Shaping a minibinder against spermidine N(1)-acetyltransferase

The binder covers a surface of spermidine N(1)-acetyltransferase from Negativicutes formed by a loop, the helix that follows it and several nearby strands.

Target sequence: MEKIIKTGKRLRFRQATEADMDYIMEVEYKPGNAKYVIPYTREVHMQTLDTPSATHLIIETIDAKEKVGFLMIAGLDNPSKEIEWTRIILDTKGKGYGQETLEMLKSWAFDDLKFHRAWLDCKDYNARALHVYEKAGLVREGLIRETILTDGVYENLIILGILDREYFAMKKEQEK

Starting binder: MEVLISSLDGVRLYRRQDEDGNYIYYFVDEDGRVIFKFKPKEEYKQLEDNFDYFYRHFIRRLL

Modelled complex:
Amino acid sequence: MEKIIKTGKRLRFRQATEADMDYIMEVEYKPGNAKYVIPYTREVHMQTLDTPSATHLIIETIDAKEKVGFLMIAGLDNPSKEIEWTRIILDTKGKGYGQETLEMLKSWAFDDLKFHRAWLDCKDYNARALHVYEKAGLVREGLIRETILTDGVYENLIILGILDREYFAMKKEQEK
Amino acid sequence: MEVLISSLDGVRLYRRQDEDGNYIYYFVDEDGRVIFKFKPKEEYKQLEDNFDYFYRHFIRRLL
Repeated sequence: MEKIIKTGKRLRFRQATEADMDYIMEVEYKPGNAKYVIPYTREVHMQTLDTPSATHLIIETIDAKEKVGFLMIAGLDNPSKEIEWTRIILDTKGKGYGQETLEMLKSWAFDDLKFHRAWLDCKDYNARALHVYEKAGLVREGLIRETILTDGVYENLIILGILDREYFAMKKEQEK
Repeated sequence: MEVLISSLDGVRLYRRQDEDGNYIYYFVDEDGRVIFKFKPKEEYKQLEDNFDYFYRHFIRRLL
């Protein structure tokens, strides 16, 4: 029994189950994806798969139900209404799926779940992702210098976020 | 051999190897209870190097 969390124009978010773990592991560990995240073990993914506070979602095409990526979400039960998009990985590139995914995430957080704030961190050299986030309306809120150590190299994280009032202001402007 | 890798807010990360040489990682709370334990395919260097990040973004949500 599949559980559909959000539907967009070409994509849908489906609740991940244990049956999706081989896909999640395969996609996360691809070199083009793994360099931008700290890769998790299967056990770590399983622990946050579907809990009151955290979930994994599969990003699928609506027409063919083709898996094109996955999401990790945290803070679902946060009383301050702050949601974290802890991981956004697209397996299919060059089709505008990143932009659609961000629009669906914002709508899910602000229209459906009534959150106040959504946020994420991003490695500062991940120029493609930063561009997509900023185009979606996320604001750079800070730089955490040299906070990640990867293979002996210190890396920085940029914090980006968006507030409900910013989302709704953008939505109202787009309707003009 | 059990090795203390790091600690934050009273939670400790340990690493040991089983009799086959496989790595086992486990997090222990202030009361000495194991709150999460797993066996990666190989040494999980990124966990060891970035314990505070894992704690804040993952382990703390388990407490």

All structures and binding outcomes here are computed predictions, not laboratory measurements. Each round mutates the parent, the best design so far.

If the binder carried F to W at position 54, would its predicted binding get stronger? No, it would be expected to weaken. F54, in the binder's second helix, rests against target Y40, while the variant has no reliable placement. The larger ring may fit poorly among its present neighbours.

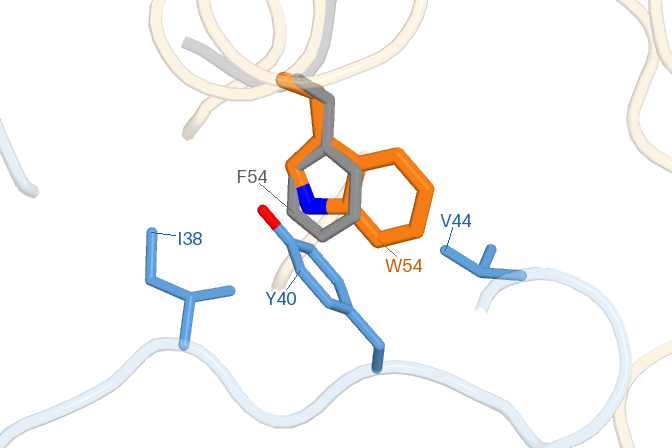
F to W at position 54, with the old side chain gray, the new one orange, and target I38, Y40 and V44 blue. In every panel, a dashed line is a polar contact in that particular model; the text follows the consensus of the predictions, so the two can differ.

How does R to P at position 61 change predicted affinity? It probably leaves it unchanged, so the parent stays. Proline gives up a salt bridge to target E84 and contact with target A74. Binder F58 shifts from target Q47 toward Y40 and M72, which may compensate.

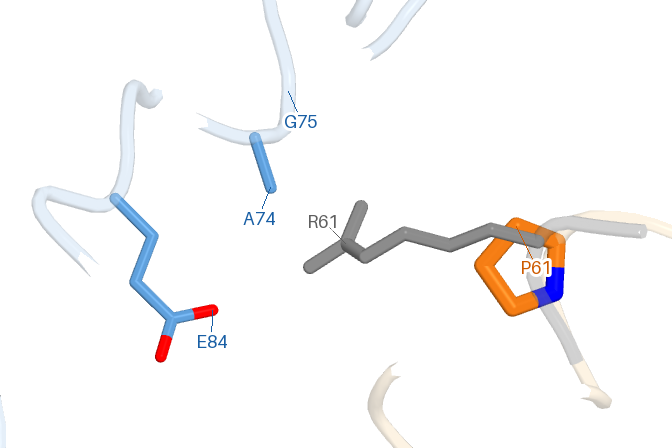
R to P at position 61, near target A74, G75 and E84.

Compare N to L at position 50 with the parent: which is predicted to bind more tightly? The parent, by far. Binder N50 sits in a loop against target I38 and I148 and hydrogen-bonds to the backbone of target L149. Leucine's side chain cannot make that bond, perhaps explaining why the variant finds no clear placement.

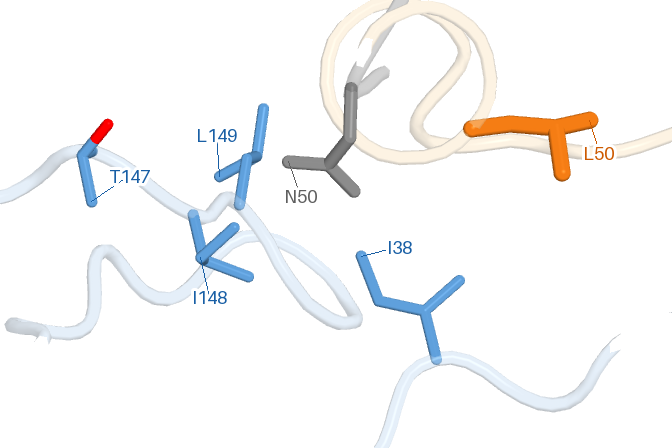
N to L at position 50, overlaid on the parent beside target I38, I148 and L149.

P to I at position 40, Q to P at 46 and R to P at 61: good idea or bad? Good: predicted affinity rises, and this becomes the parent. Binder I40, on a strand, leans more fully on target T41. Position 46, in the first helix, moves from target I38 to P39, while binder P61 loses the salt bridge and just grazes target S53. Nonpolar packing may help, though no single mutation can take the credit.

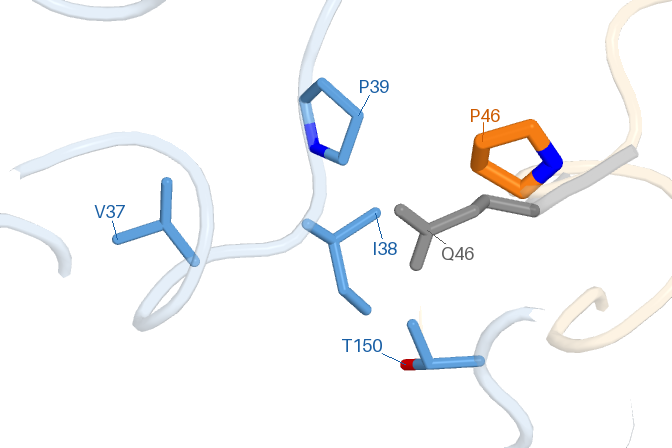
Q to P at position 46, near target I38 and P39.

Would I to V at position 24, F to W at 54 and F to L at 58 strengthen modelled binding? No, it would weaken sharply. Binder I24 has no lasting target contact, but the phenylalanines together cover target I38, Y40, V44, T48 and M72. The variant lacks a dependable pose, leaving the cause unclear.

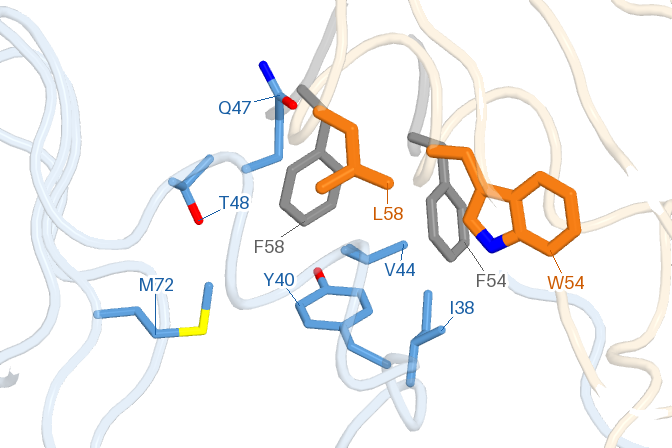
F to W at position 54 and F to L at 58, overlaid on the parent beside target Y40, V44 and T48.

How do F to M at position 36, F to W at 54 and R to W at 56 change predicted affinity? They probably lower it. In the parent, F36 touches target Q47 and R56 makes no steady contact. The variant's placement is uncertain, and the first round makes binder W54 a suspect.

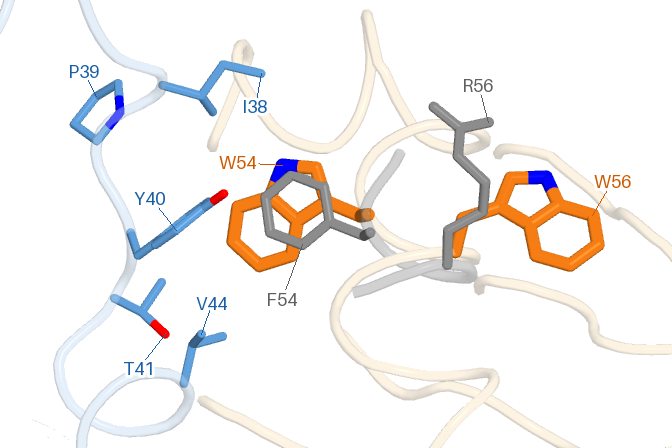
F to W at position 54 and R to W at 56, with target I38, Y40 and V44.

Which binds more tightly in the model, the parent or F to W at position 54 alone? The parent, by a wide margin. Its F54 nestles among target I38, Y40 and V44, whereas the variant never settles. These surroundings apparently leave little room for tryptophan.

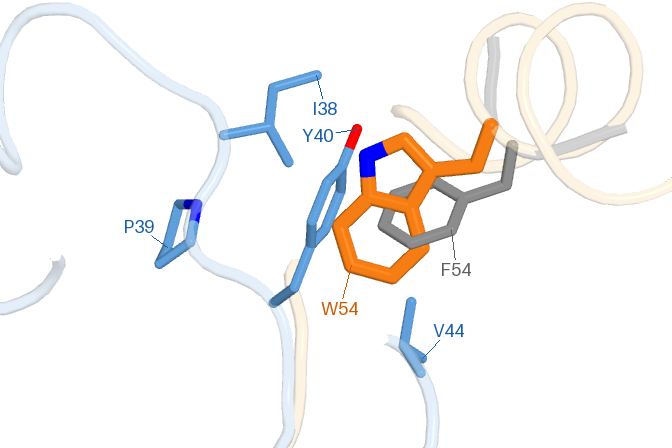
F to W at position 54, overlaid on the parent beside target I38, Y40 and V44.

F to L at position 36, K to D at 39 and N to D at 50: good or bad for binding? Bad, with a large predicted drop and no convincing pose. The parent's F36 meets target Q47, and its K39 brushes target E43, which aspartate could repel. An aspartate side chain at 50 also cannot donate a hydrogen bond to the backbone of target L149.

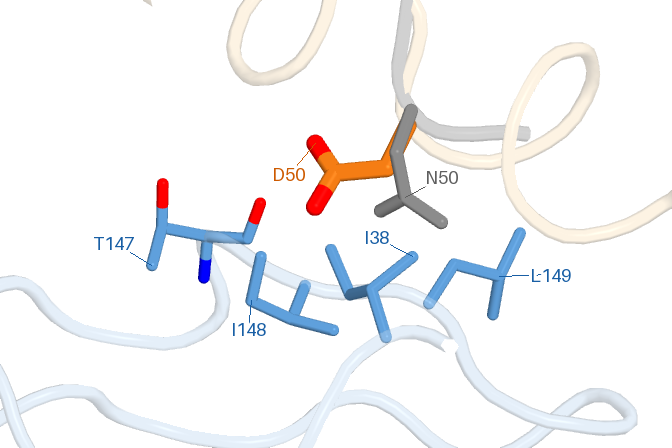
N to D at position 50, overlaid on the parent beside target I148 and L149.

If the binder carried I to V at position 40, F to L at 58 and L to K at 62, would predicted binding improve? No, it would fall steeply. The original residues touch target T41, the patch around target V44, and target Q47, respectively. Trimming so much nonpolar contact together may be why no reliable pose emerges.

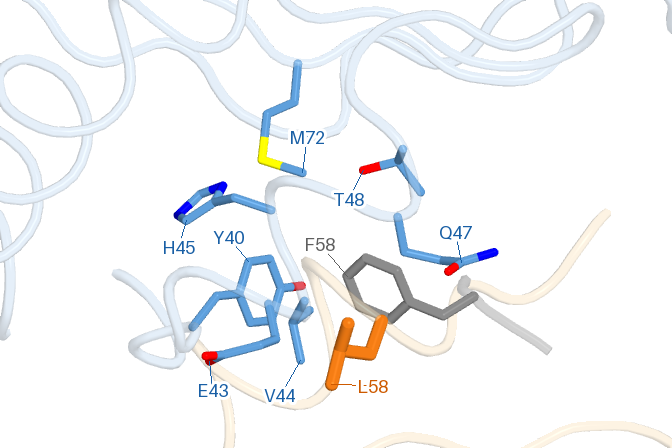
F to L at position 58, overlaid on the parent beside target Y40, V44, T48 and M72.

What do F to L at position 36, F to Q at 38 and F to I at 54 do to computed affinity? They probably reduce it. Binder L36 still touches target Q47, and binder Q38 gains a hydrogen bond to target T41. However, positions 38 and 54 both let go of target V44, suggesting that new polar bonds do not repay the lost hydrophobic cover.

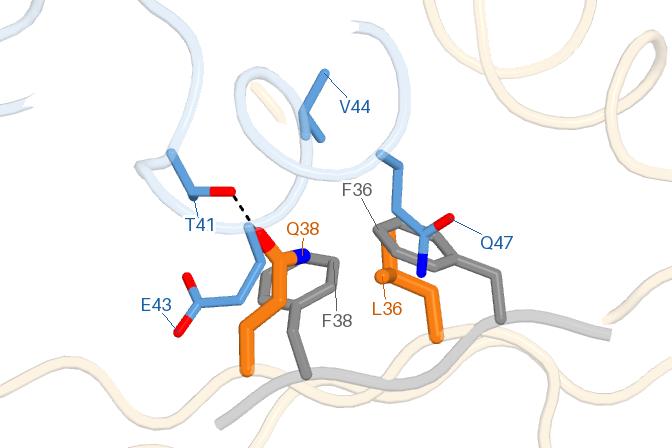
F to L at position 36 and F to Q at 38, near target T41, E43, V44 and Q47.

Compare I to V at position 40, D to E at 49 and F to L at 58 with the parent: which has tighter predicted binding? The parent, by a long way. The mutations lengthen the side chain against target L149 and shrink those against target T41 and V44. Without a trustworthy pose, the contacts cannot say which matters.

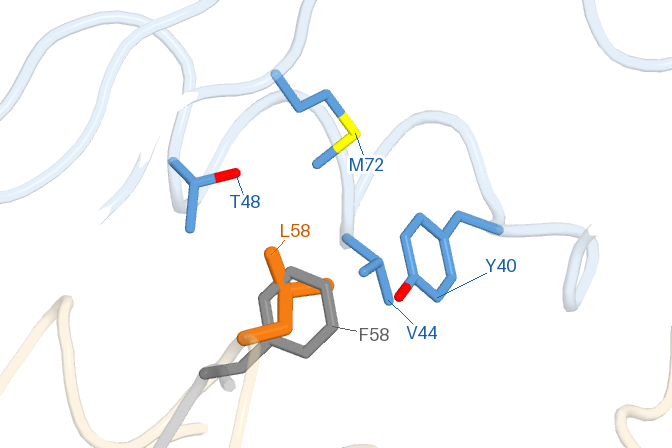
F to L at position 58, overlaid on the parent beside target Y40, V44 and M72.

Is P to Y at position 46, with D to S at 52 and P to R at 61, a good idea? No, predicted binding drops. Binder Y46 reaches target I38 as well as P39, position 52 stays out of contact, and binder R61 restores the salt bridge to target E84. Binder R56 and H57 also engage target D121. These gains do not explain the decline.

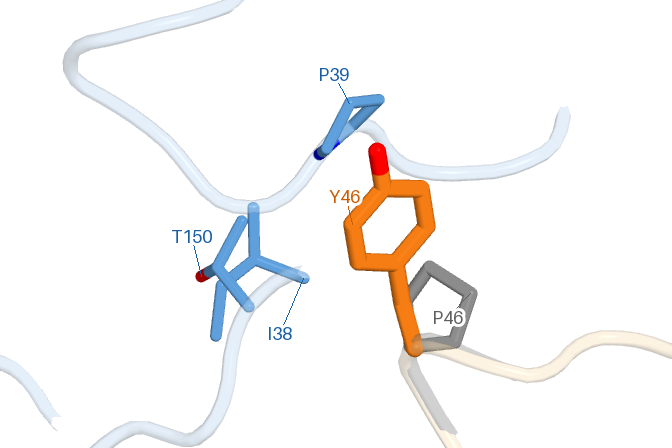
P to Y at position 46, near target I38, P39 and T150.

Would E to I at position 43, F to W at 54 and F to L at 58 strengthen predicted binding? Yes, and all three pass into the new parent. Binder W54 and L58 share target Y40 and V44, and the backbone of binder K37 gains a hydrogen bond to target Q47. Leucine may make room for tryptophan, but the same pair fares badly alongside binder V24, so context matters. Binder I43, in a loop, has no steady target contact, so any contribution is presumably indirect.

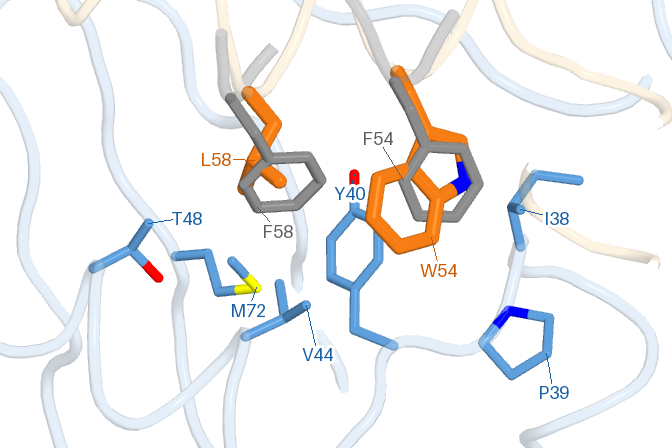
F to W at position 54 and F to L at 58, near target Y40, V44 and T48.

How do I to V at position 40, R to K at 56 and L to Y at 58 change modelled affinity? They probably lower it greatly, and the pose becomes uncertain. Binder I40 and R56 only skim the target, while L58 sits against target Y40, V44 and T48. A bulky, more polar tyrosine might crowd that patch beside binder W54.

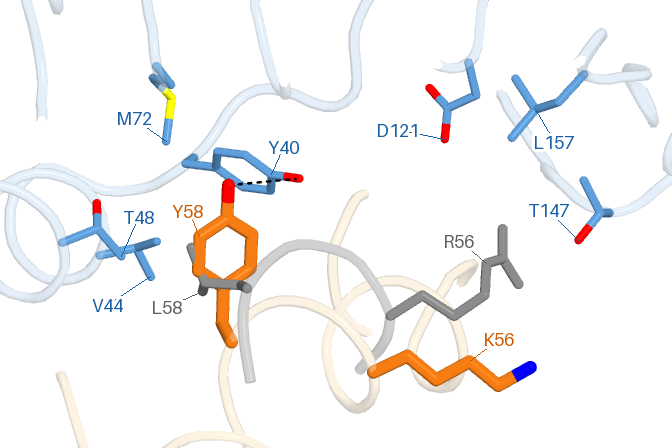
R to K at position 56 and L to Y at 58, with target Y40, V44, T48 and T147.

Set Y to F at position 44, P to Y at 46 and W to F at 54 against the parent: which is predicted to hold more tightly? The parent, by far; the variant has no clear placement. Binder Y44 hydrogen-bonds to target Y29 and the backbone of target P39, so losing its hydroxyl is a plausible cost. The other mutations could disturb packing on target P39 and Y40.

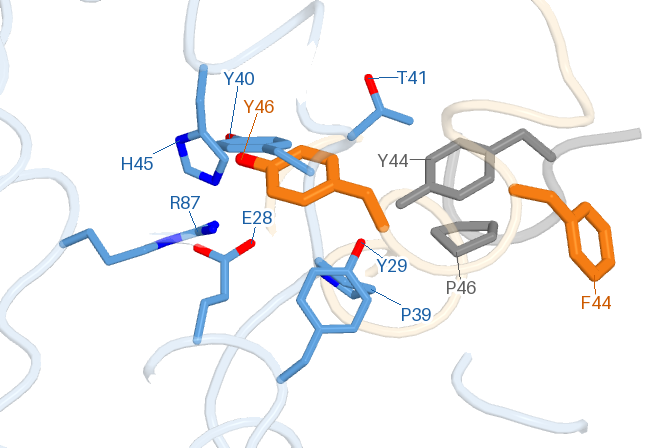
Y to F at position 44 and P to Y at 46, overlaid on the parent beside target Y29, P39 and T41.

K to Y at position 37, F to G at 38 and Y to W at 44: good idea or bad? Bad: computed binding falls sharply, with no settled pose. Glycine removes the ring covering target T41, E43 and V44 and may loosen the strand through which binder K37 bonds to target Q47. Tryptophan also lacks the hydroxyl of binder Y44.

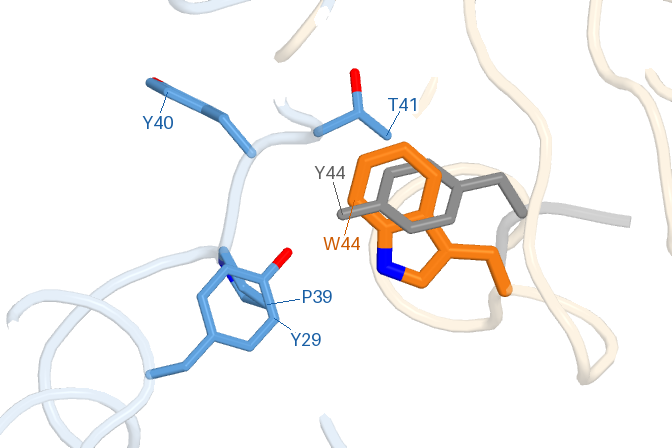
Y to W at position 44, near target Y29, P39 and T41.

If the binder carried I to V at position 40, W to F at 54 and L to R at 62, would predicted binding get stronger? No, it would stay about the same, and the parent is kept. Binder V40 touches target T41, binder F54 meets target I38 and Y40, and binder R62 bonds to the backbone of target T48. That bond may offset the packing binder H57 loses against target E84 and W119.

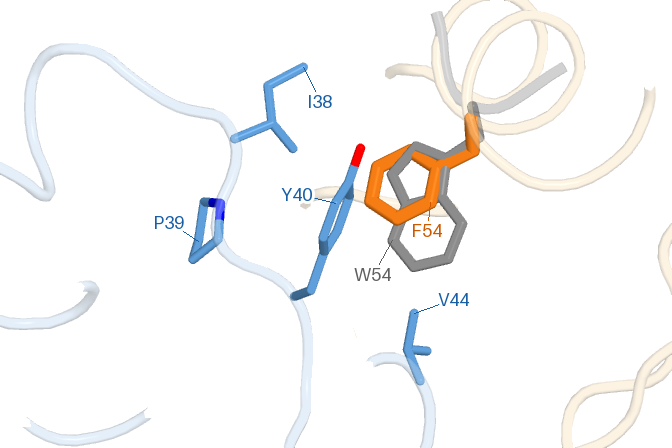
W to F at position 54, near target I38, Y40 and V44.

How do P to E at position 46, Y to W at 53 and H to Y at 57 affect predicted affinity? They probably cut it severely, leaving no reliable pose. In the parent, P46 meets target P39, Y53 lies among target I38, I148 and L157, and H57 hydrogen-bonds to target E84 and D121. Larger rings could disrupt both of the latter sites.

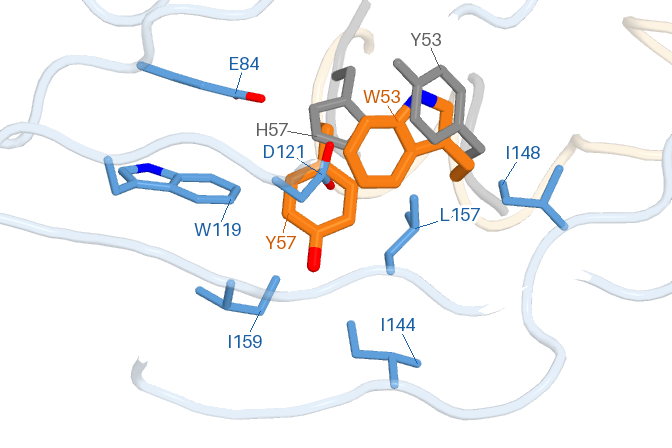
Y to W at position 53 and H to Y at 57, overlaid on the parent beside target E84, D121, I148 and L157.

Compare F to M at position 36 with the parent: which binds more tightly in the model? The variant, by a large margin, and it is carried forward. Binder F36 touches target V44, Q47 and T48, while methionine keeps V44 and Q47. Its flexible chain may fit the target helix more comfortably, though the contacts alone do not explain the gain.

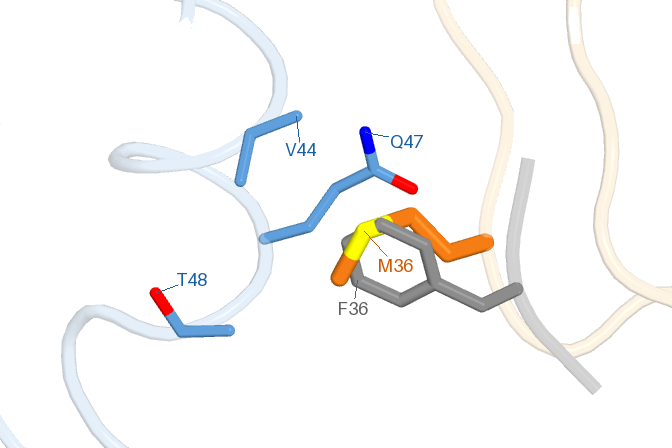
F to M at position 36, near target V44, Q47 and T48.

The best design overall carries M36, I40, I43, P46, W54, L58 and P61, and is predicted to bind far better than the start, with a confidently modelled interface.

Final binder: MEVLISSLDGVRLYRRQDEDGNYIYYFVDEDGRVIMKFKIKEIYKPLEDNFDYWYRHLIRPLL

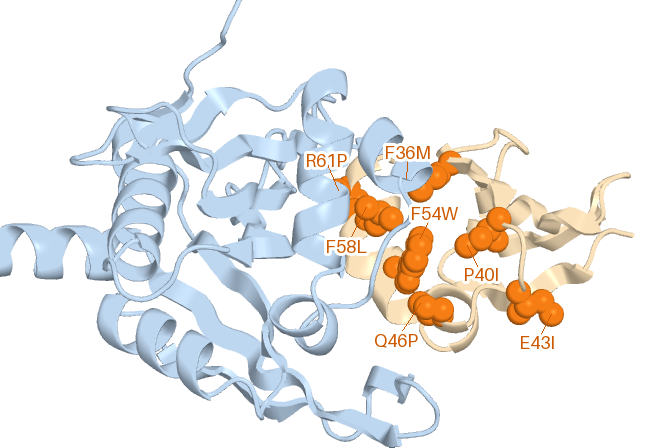
The final complex, with the target pale blue, the binder pale orange and side chains that differ from the start as orange spheres.

The predictions favor hydrophobic cover over target I38, Y40, V44 and T48. On the binder, that means flexible M36, aromatic F38, and W54 paired with the smaller L58, a pair favored only in designs that also carry I43. Phenylalanine can serve at 54 in some combinations. Binder P46 and Y53 extend the packing to target P39, I148 and L157.

Around that patch, the predictions favor hydrogen bonds from binder Y44 to target Y29 and P39, from binder N50 to the backbone of target L149, and from binder H57 to target E84 and D121. A salt bridge from position 61 appears dispensable. They disfavor leucine at 50 and W54 beside F58. Less certainly, since these mutations come in groups, they also disfavor removing the ring at 38 or the hydroxyl at 44, and putting larger rings at 53, 57 or 58.